Side-chain edits in an antibody Fv designed against a Panacea domain protein

The target was a bacterial antitoxin SocA-like Panacea domain-containing protein: MADVFDVSAYILKKAGPMTAMKLQKLVYYSQAWSLVWDESPLFDERIEAWANGPVCPDLYFEHQGQFTVSREPKGDAKALTKDERETVDAILKHYGNKRAHWLSDLTHKEDPWRNARRGLPDGVRSNRVISHASMAEFYGNL

The starting Fv, numbered sequentially along each chain, was: VH: QVQLQESGPGLVKPSETLSLTCTVSGFSRTSQFIHWVRQAPGKGLEWLGVILTPNLALYNTPFTSRLTISVDTSKNQFSLKLSSVTAADTAVYYCARLPQRRSAHWGQGTLVTVSS VL: EIVLTQSPDFQSVTPKEKVTITCRASQSVEDLLHWYQQKPDQSPKLLIKHASELASGIPSRFSGSGSGTDFTLTINSLEAEDAATYYCQQVKTSRRTFGQGTKLEIK

In silico complex, binder last:
Amino acid sequence: MADVFDVSAYILKKAGPMTAMKLQKLVYYSQAWSLVWDESPLFDERIEAWANGPVCPDLYFEHQGQFTVSREPKGDAKALTKDERETVDAILKHYGNKRAHWLSDLTHKEDPWRNARRGLPDGVRSNRVISHASMAEFYGNL
Amino acid sequence: QVQLQESGPGLVKPSETLSLTCTVSGFSRTSQFIHWVRQAPGKGLEWLGVILTPNLALYNTPFTSRLTISVDTSKNQFSLKLSSVTAADTAVYYCARLPQRRSAHWGQGTLVTVSS
Amino acid sequence: EIVLTQSPDFQSVTPKEKVTITCRASQSVEDLLHWYQQKPDQSPKLLIKHASELASGIPSRFSGSGSGTDFTLTINSLEAEDAATYYCQQVKTSRRTFGQGTKLEIK
């Protein structure tokens, strides 16, 4: 069963080095669309609604001190099944050429992040979880 | 290989609650989307609802007042309860995975007859 | 809610004939429409995924086409085992909907 580090390792293998912020957004969209297309989470690690968009904290702490991430030693890209790789490949095709700030701005306009931040001032820290249901409902009705 | 199995009483009296269980195997994620579909004898397929997480289910509009769909994630076990049943609720009940872009998986179905 | 309307409701056919079944959606479902075959006392069996892709193990005499609101299932040379009821299903929305079904019988 794949974890978020396996997904991160696969993204880096396919797309090369990128900012930690961009990697987080690609991981987020990979999870969101796995819930819609496959009706299954790609990984079990939680995603939280941070000020600059959705973040997997487990992945964030692994990347502390790195602006650019090139390797994910805790992950194994081969742990993804064929269907899981197809899902991530589609995410890379659709989002992979976007800059990190573009992706961050997009998440700020979408209900999963906005609803998890309901009642908070802009820029305030939050560890509120973005649920699978919120992702599936929003992205499944686009 | 994902497999789904419905179980429950085959006979339910009018005005009582129909209660079914779907056990899912071959799938180890903590979150699963299970749809319920029924088919009255000689009739078509009728979507009843889907459970997205333990805290959120979506229901077909006519059933919103009578239907509860739930999950026990520790057992990979999904439940359907339909209250205040009548003869019109006699049907084969299926649980299923109905992904947008992957193959579907259906249980074998279980006939529930509502009769005195 | 997206309503799917199939045509015809019923058709009596002879072996080797070409059979065409249509499905119309009340609004666009893009290519997110599936076709099922169901025989008496069996679960629905997936034939066609997202309008045109043959499901695993399905004979090549089955094909699907269409996008948006208009979809077609074709059986190019009907065999006796193809007597069944056929359903379209949209999967664009979380609330899945099915067509009313098309029953094929062999003369």

All structures and binding effects described here came from computed models of the complex, and none was measured.

The first variant changed VH arginine 29 to isoleucine. In CDR-H1, the arginine had rested against target Met1 and Pro41, hydrogen-bonded to the backbone of Ala2 and Pro41, and formed a salt bridge with Glu84. The edit was predicted to be damaging. No reliable complex emerged, but a short, hydrophobic side chain probably suited this acidic neighborhood less than a long, positive one.

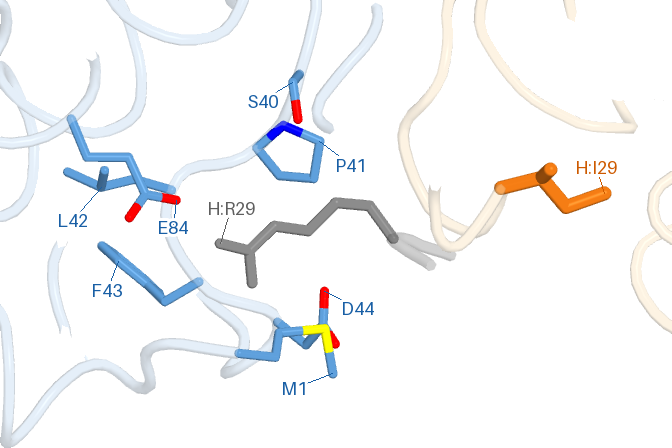
VH arginine 29 (gray) to isoleucine (orange), overlaid on the earlier pose, with target residues in blue, including Met1, Pro41 and Glu84. The close-ups each come from a single predicted structure, whose polar contacts are dashed; the text follows the consensus of the predictions, so the two can differ.

VH histidine 35, which hydrogen-bonded to target Glu39, was next changed to tyrosine. Predicted affinity fell. The variant could not be placed with confidence, and the larger ring may have lacked room beside the glutamate.

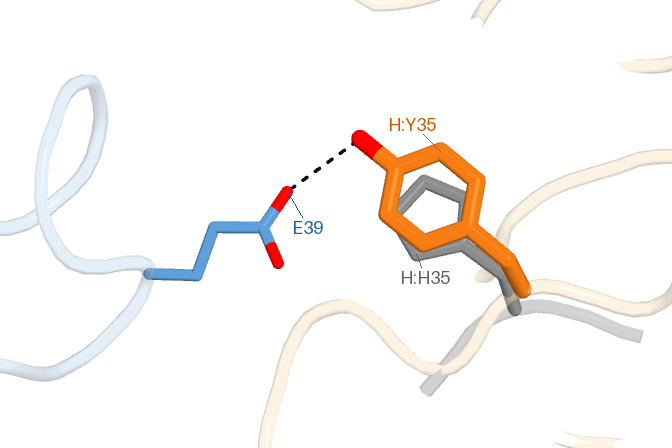
VH histidine 35 to tyrosine, beside target Glu39.

Changing VH phenylalanine 27 to asparagine replaced a ring that only grazed target Ser40. This was predicted to be neutral, and the starting design was kept. The asparagine found no lasting partner, suggesting that the position contributed little in this design.

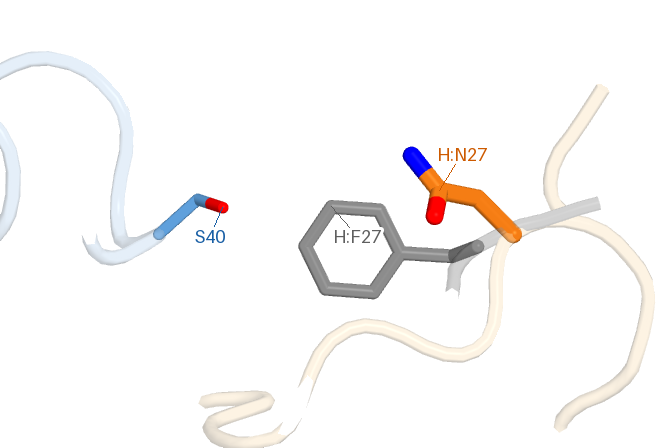
VH phenylalanine 27 to asparagine, near target Ser40.

Another variant combined VH arginine 29 to phenylalanine with VH arginine 97 to leucine. Arg29 had engaged target Met1, Ala2, Pro41 and Glu84, while Arg97, in CDR-H3, had hydrogen-bonded to the backbone of target Asp38 and Glu39. The pair came out behind in the prediction and gave no dependable pose. Removing two positive hydrogen-bond donors from an acidic site was a plausible cause, although the cost could not be divided between them.

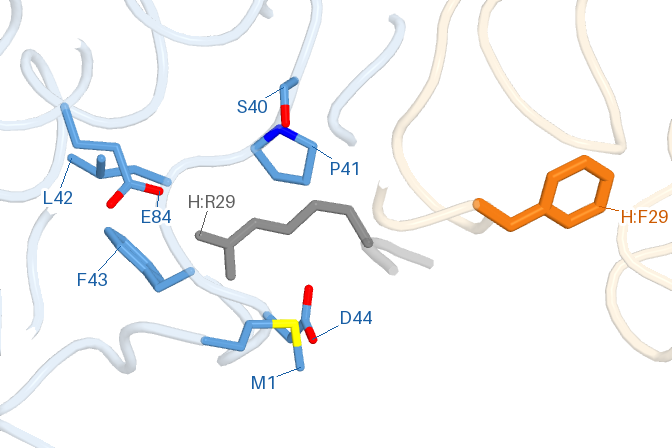
VH arginine 29 to phenylalanine, overlaid on the earlier pose near target Met1, Pro41 and Glu84.

VH serine 31, in slight contact with target Pro41 and His132, was changed to threonine. The edit was predicted to be tolerated, with no gain, and was not kept. Threonine made no persistent contact, so its extra methyl group apparently had little to act on.

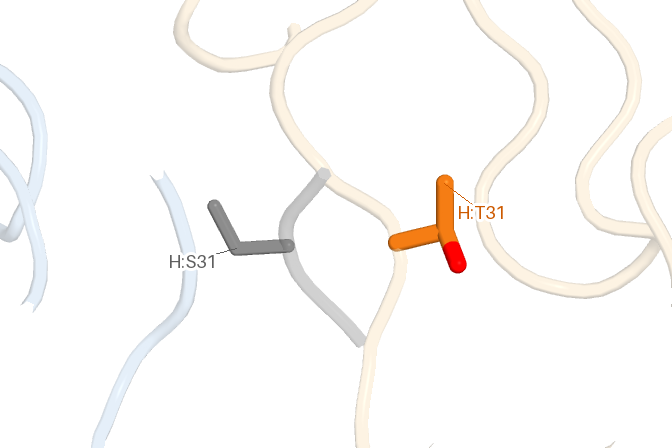
VH serine 31 to threonine, with the earlier binder overlaid on the new pose and no target residue close enough to draw.

The edit of VH arginine 29 to lysine again replaced the side chain that bridged to target Glu84 and bonded to the target backbone. Predicted affinity stayed about level, and arginine was retained. Lysine held no steady contact, while VH His35 now packed against target Glu39. Set beside the isoleucine result, this suggested that a flexible positive side chain mattered more here than arginine's exact bonds.

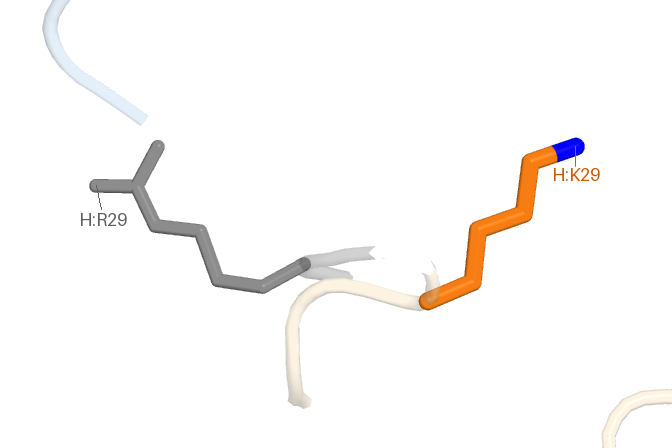
VH arginine 29 to lysine, with the earlier binder overlaid on the new pose and no target residue within drawing range.

VH threonine 30 to serine was then paired with VH arginine 102 to glycine. Thr30 had no regular partner, whereas Arg102, in CDR-H3, formed salt bridges with target Asp38, Asp83 and Glu86 and a hydrogen bond with Thr87. The combination was predicted to be neutral and was set aside. Gly102 scarcely reached target Asp83, and VL Lys92 lost its bond to the backbone of target Leu142. However, VH Arg101 took over target Asp38 and Thr87, VH Ser30 bonded to target Asp44, and VH Gln32 to target Ser40. These replacements may have offset the losses.

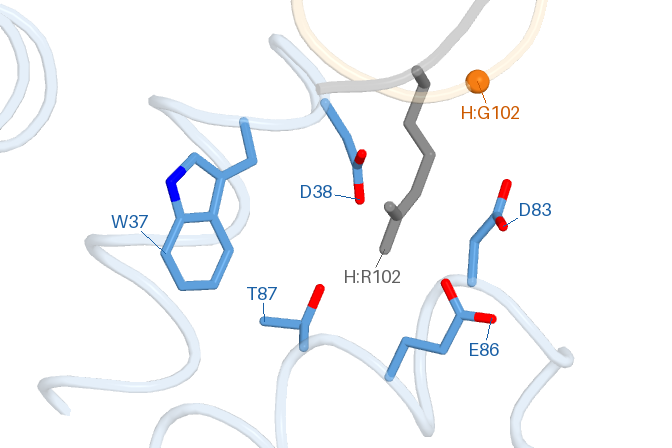
VH arginine 102 to glycine, with target Asp38, Asp83, Glu86 and Thr87.

The next variant changed VH serine 31 to aspartate and VH arginine 102 to tyrosine. The serine had brushed target Pro41 and His132, and the arginine had paired with target Asp38, Asp83 and Glu86. This variant was predicted to bind worse, and its placement was uncertain. Adding a negative charge while removing a positive one may have been unfavorable near so many carboxylates, but neither edit was tested alone.

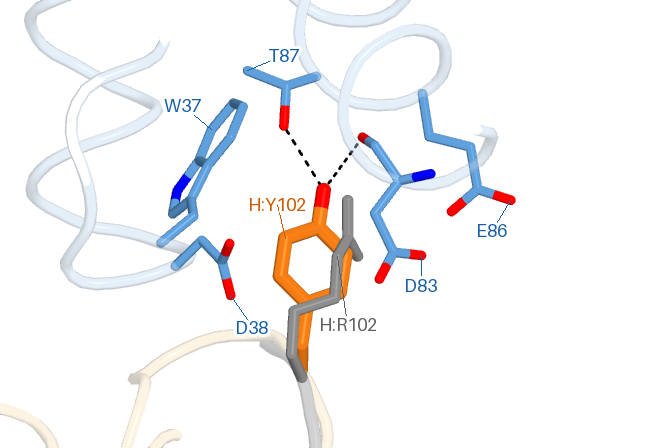
VH arginine 102 to tyrosine, with target Asp38, Asp83, Glu86 and Thr87.

VH threonine 30, which lacked a stable target contact, was changed to isoleucine. The variant came out even in the prediction, leaving the start as the best design so far. VH Gln32 gained a hydrogen bond to target Ser40, but the isoleucine was also unengaged, which probably explained the indifference.

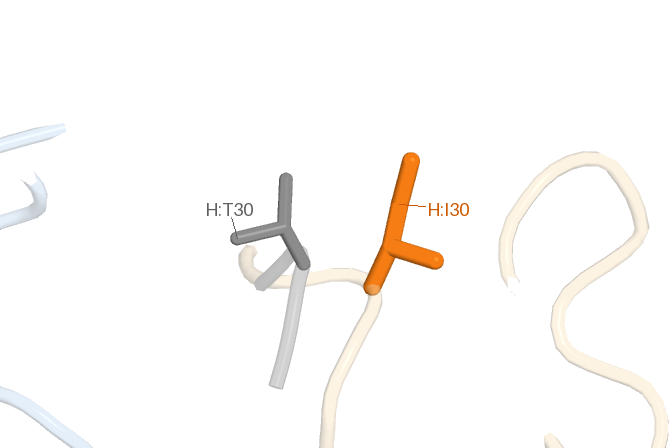
VH threonine 30 to isoleucine, with the earlier binder overlaid on the new pose and no target residue near enough to show.

In CDR-H2, VH leucine 56 was changed to histidine. The leucine had lain against Ala133 in a target helix. Predicted affinity rose sharply, and this became the best design so far. Histidine kept the Ala133 contact and both packed against and hydrogen-bonded to target Glu137, one helical turn along, which VH Leu52 now touched too. The likely advantage was that an imidazole ring can cover a small nonpolar patch while donating a hydrogen bond, which a leucine side chain cannot do.

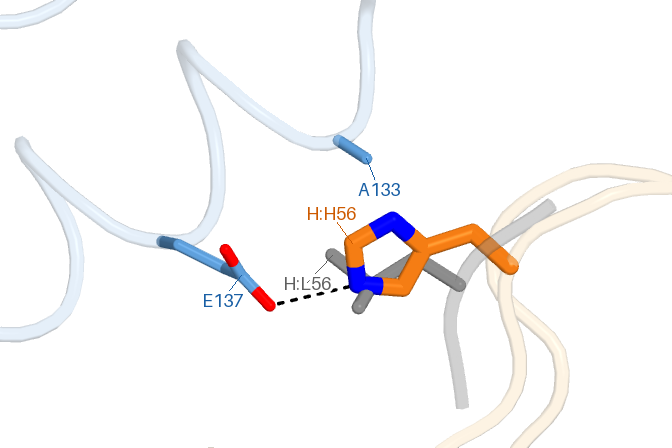
VH leucine 56 to histidine, beside target Ala133 and Glu137.

With VH His56 in place, VH arginine 102 was changed to asparagine. Here the arginine had bridged to target Asp38 and Glu86 and bonded to Thr87 and the Asp83 backbone. The edit was predicted to be neutral and was not carried forward. Asparagine hydrogen-bonded to target Asp38 and Asp83, and VH Arg101 gained a salt bridge to Asp38, although contacts with target Val36 and Leu142 lapsed. Once more, the neighboring arginine seemed to compensate.

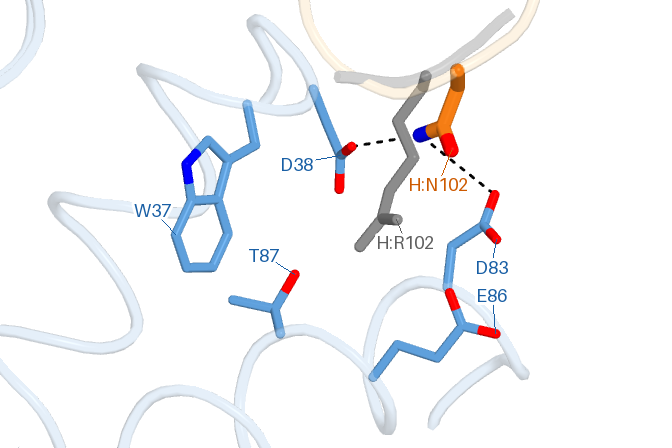
VH arginine 102 to asparagine, with target Asp38, Asp83, Glu86 and Thr87.

VH arginine 101 itself was then changed to isoleucine. It had leaned on target Trp37, with a hydrogen bond joining their backbones. Predicted affinity was essentially unchanged, so arginine stayed. Isoleucine preserved both contacts, presumably because neither required a charge. Shifts elsewhere appeared to cancel: for example, VH Thr30 gained a bond to target Asp44 while VH Arg102 lost its bridge to target Asp38.

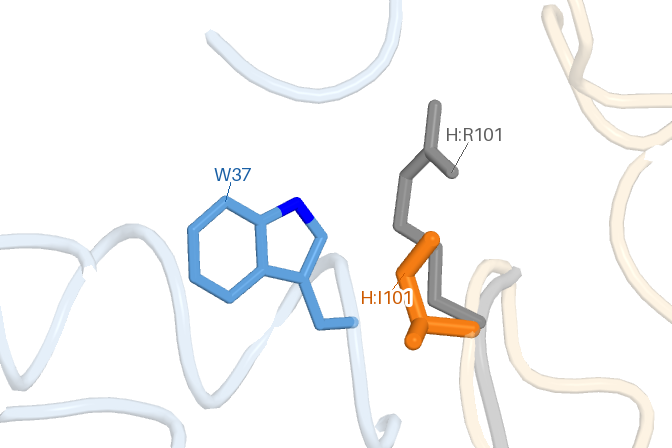
VH arginine 101 to isoleucine, against target Trp37.

The adjacent VH glutamine 100, which packed against target Val36 and Trp37 and shared a backbone hydrogen bond with the latter, was changed to arginine. This was predicted to be beneficial and joined VH His56 in the best design so far. Arginine maintained those contacts and added a hydrogen bond to the backbone of target Gly140, while VL Lys92 lost its bond to target Leu142. The longer side chain probably helped by packing along its stem and reaching a further carbonyl with its tip.

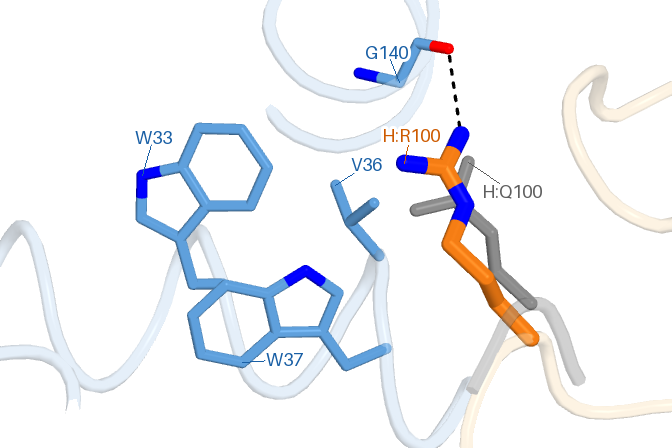
VH glutamine 100 to arginine, among target Trp33, Val36, Trp37 and Gly140.

On that background, VH threonine 53, a CDR-H2 residue resting on target Ala133, was changed to glutamate. The variant came out ahead in the prediction, and the edit was kept. Glutamate touched the same alanine and formed no salt bridge, so its own contacts did not explain the gain. Elsewhere, VH Thr30 bonded to target Asp44 and VH Ser31 to target His132, while packing was lost between VH Ser28 and target Met1 and between VH His56 and target Glu137. A small resettling of the loops may have been responsible.

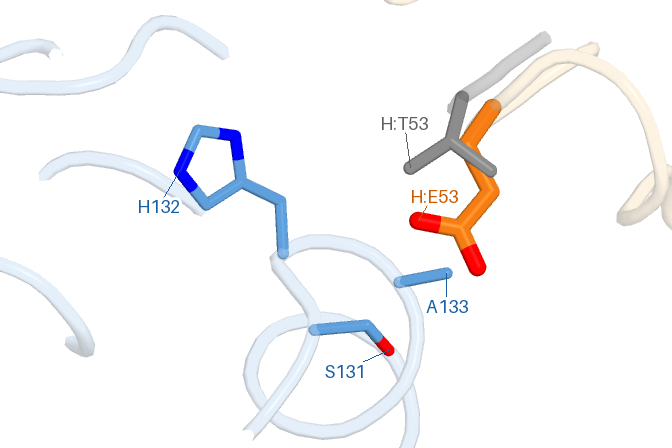
VH threonine 53 to glutamate, near target Ser131, His132 and Ala133.

VH proline 99, which sat against target Asp38, was next changed to tyrosine. The edit was predicted to be strongly deleterious and was dropped. Tyrosine still packed on Asp38, and some packing was added elsewhere, but the backbone bond between VH Arg101 and target Trp37 disappeared. So did the VH Ser31 bond to target His132 and the VH Thr30 packing on target Asp44. Proline's rigid ring had probably held CDR-H3 in a shape that allowed backbone pairing.

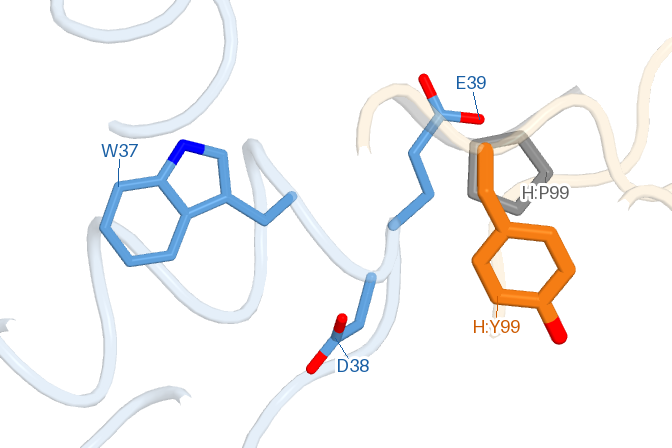
VH proline 99 to tyrosine, beside target Trp37, Asp38 and Glu39.

VH serine 28 to histidine was combined with VH serine 31 to phenylalanine. Ser28 had only skimmed target Met1, while Ser31 by now packed against target Pro41 and bonded to His132. The pair was predicted to be advantageous, and both edits were kept. His28 lay against target Thr81 and hydrogen-bonded to Glu84, whereas Phe31 made only glancing contact with target Ser40 and Pro41. VH Arg29 switched its salt bridge from target Glu84 to Asp44, which VH Thr30 released. VH Phe33 gained a backbone bond with target Glu39, and VH Leu52 packed against target Glu137. The new division of acidic partners across CDR-H1 may have helped, but neither edit could be credited alone.

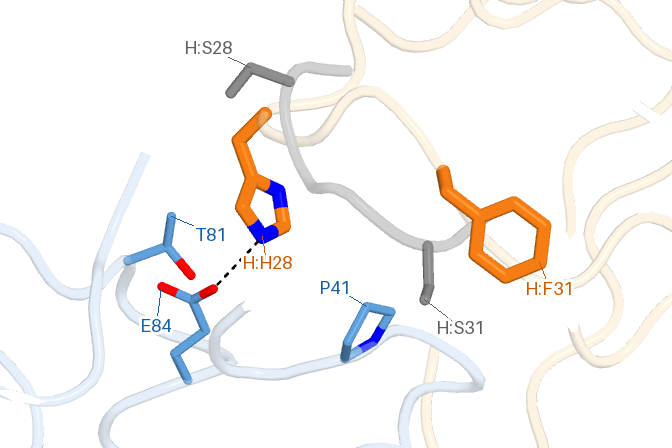
VH serine 28 to histidine and serine 31 to phenylalanine, with the earlier binder overlaid on the new pose near target Pro41, Thr81 and Glu84.

The best design overall carried VH His28, Phe31, Glu53, His56 and Arg100, and was predicted to bind far better than the start: VH: QVQLQESGPGLVKPSETLSLTCTVSGFHRTFQFIHWVRQAPGKGLEWLGVILEPNHALYNTPFTSRLTISVDTSKNQFSLKLSSVTAADTAVYYCARLPRRRSAHWGQGTLVTVSS VL: EIVLTQSPDFQSVTPKEKVTITCRASQSVEDLLHWYQQKPDQSPKLLIKHASELASGIPSRFSGSGSGTDFTLTINSLEAEDAATYYCQQVKTSRRTFGQGTKLEIK

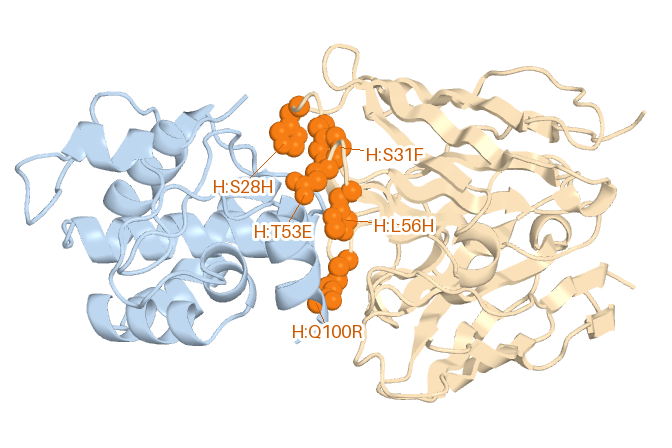
The whole final complex, with the target pale blue, the binder pale orange and the side chains that differ from the start as orange spheres.

Taken together, the predictions favored a binder that met this acidic surface with hydrogen-bond donors and well-placed positive charges. At the center, target residues Val36 to Glu39 were held by VH Phe33, His35, Arg97 and Pro99 to Arg102, together with a salt bridge from VL Arg96. There the models preferred histidine at VH 35, proline at VH 99 and arginine at VH 100. The largest predicted gain came from histidine at VH 56, which both packed and donated a bond at target Ala133 and Glu137. Glutamate at VH 53 was also favored, for unclear reasons, as were a long positive side chain at VH 29 and the pairing of VH His28 with Phe31.

The predictions tolerated the single edits tried at VH 27, 30 and 101, and smaller residues at VH 102 when Arg101 could step in. They disfavored tyrosine at VH 35 and especially VH 99, hydrophobic replacement of VH Arg29 alone or together with Arg97, and aspartate at VH 31 combined with tyrosine at VH 102.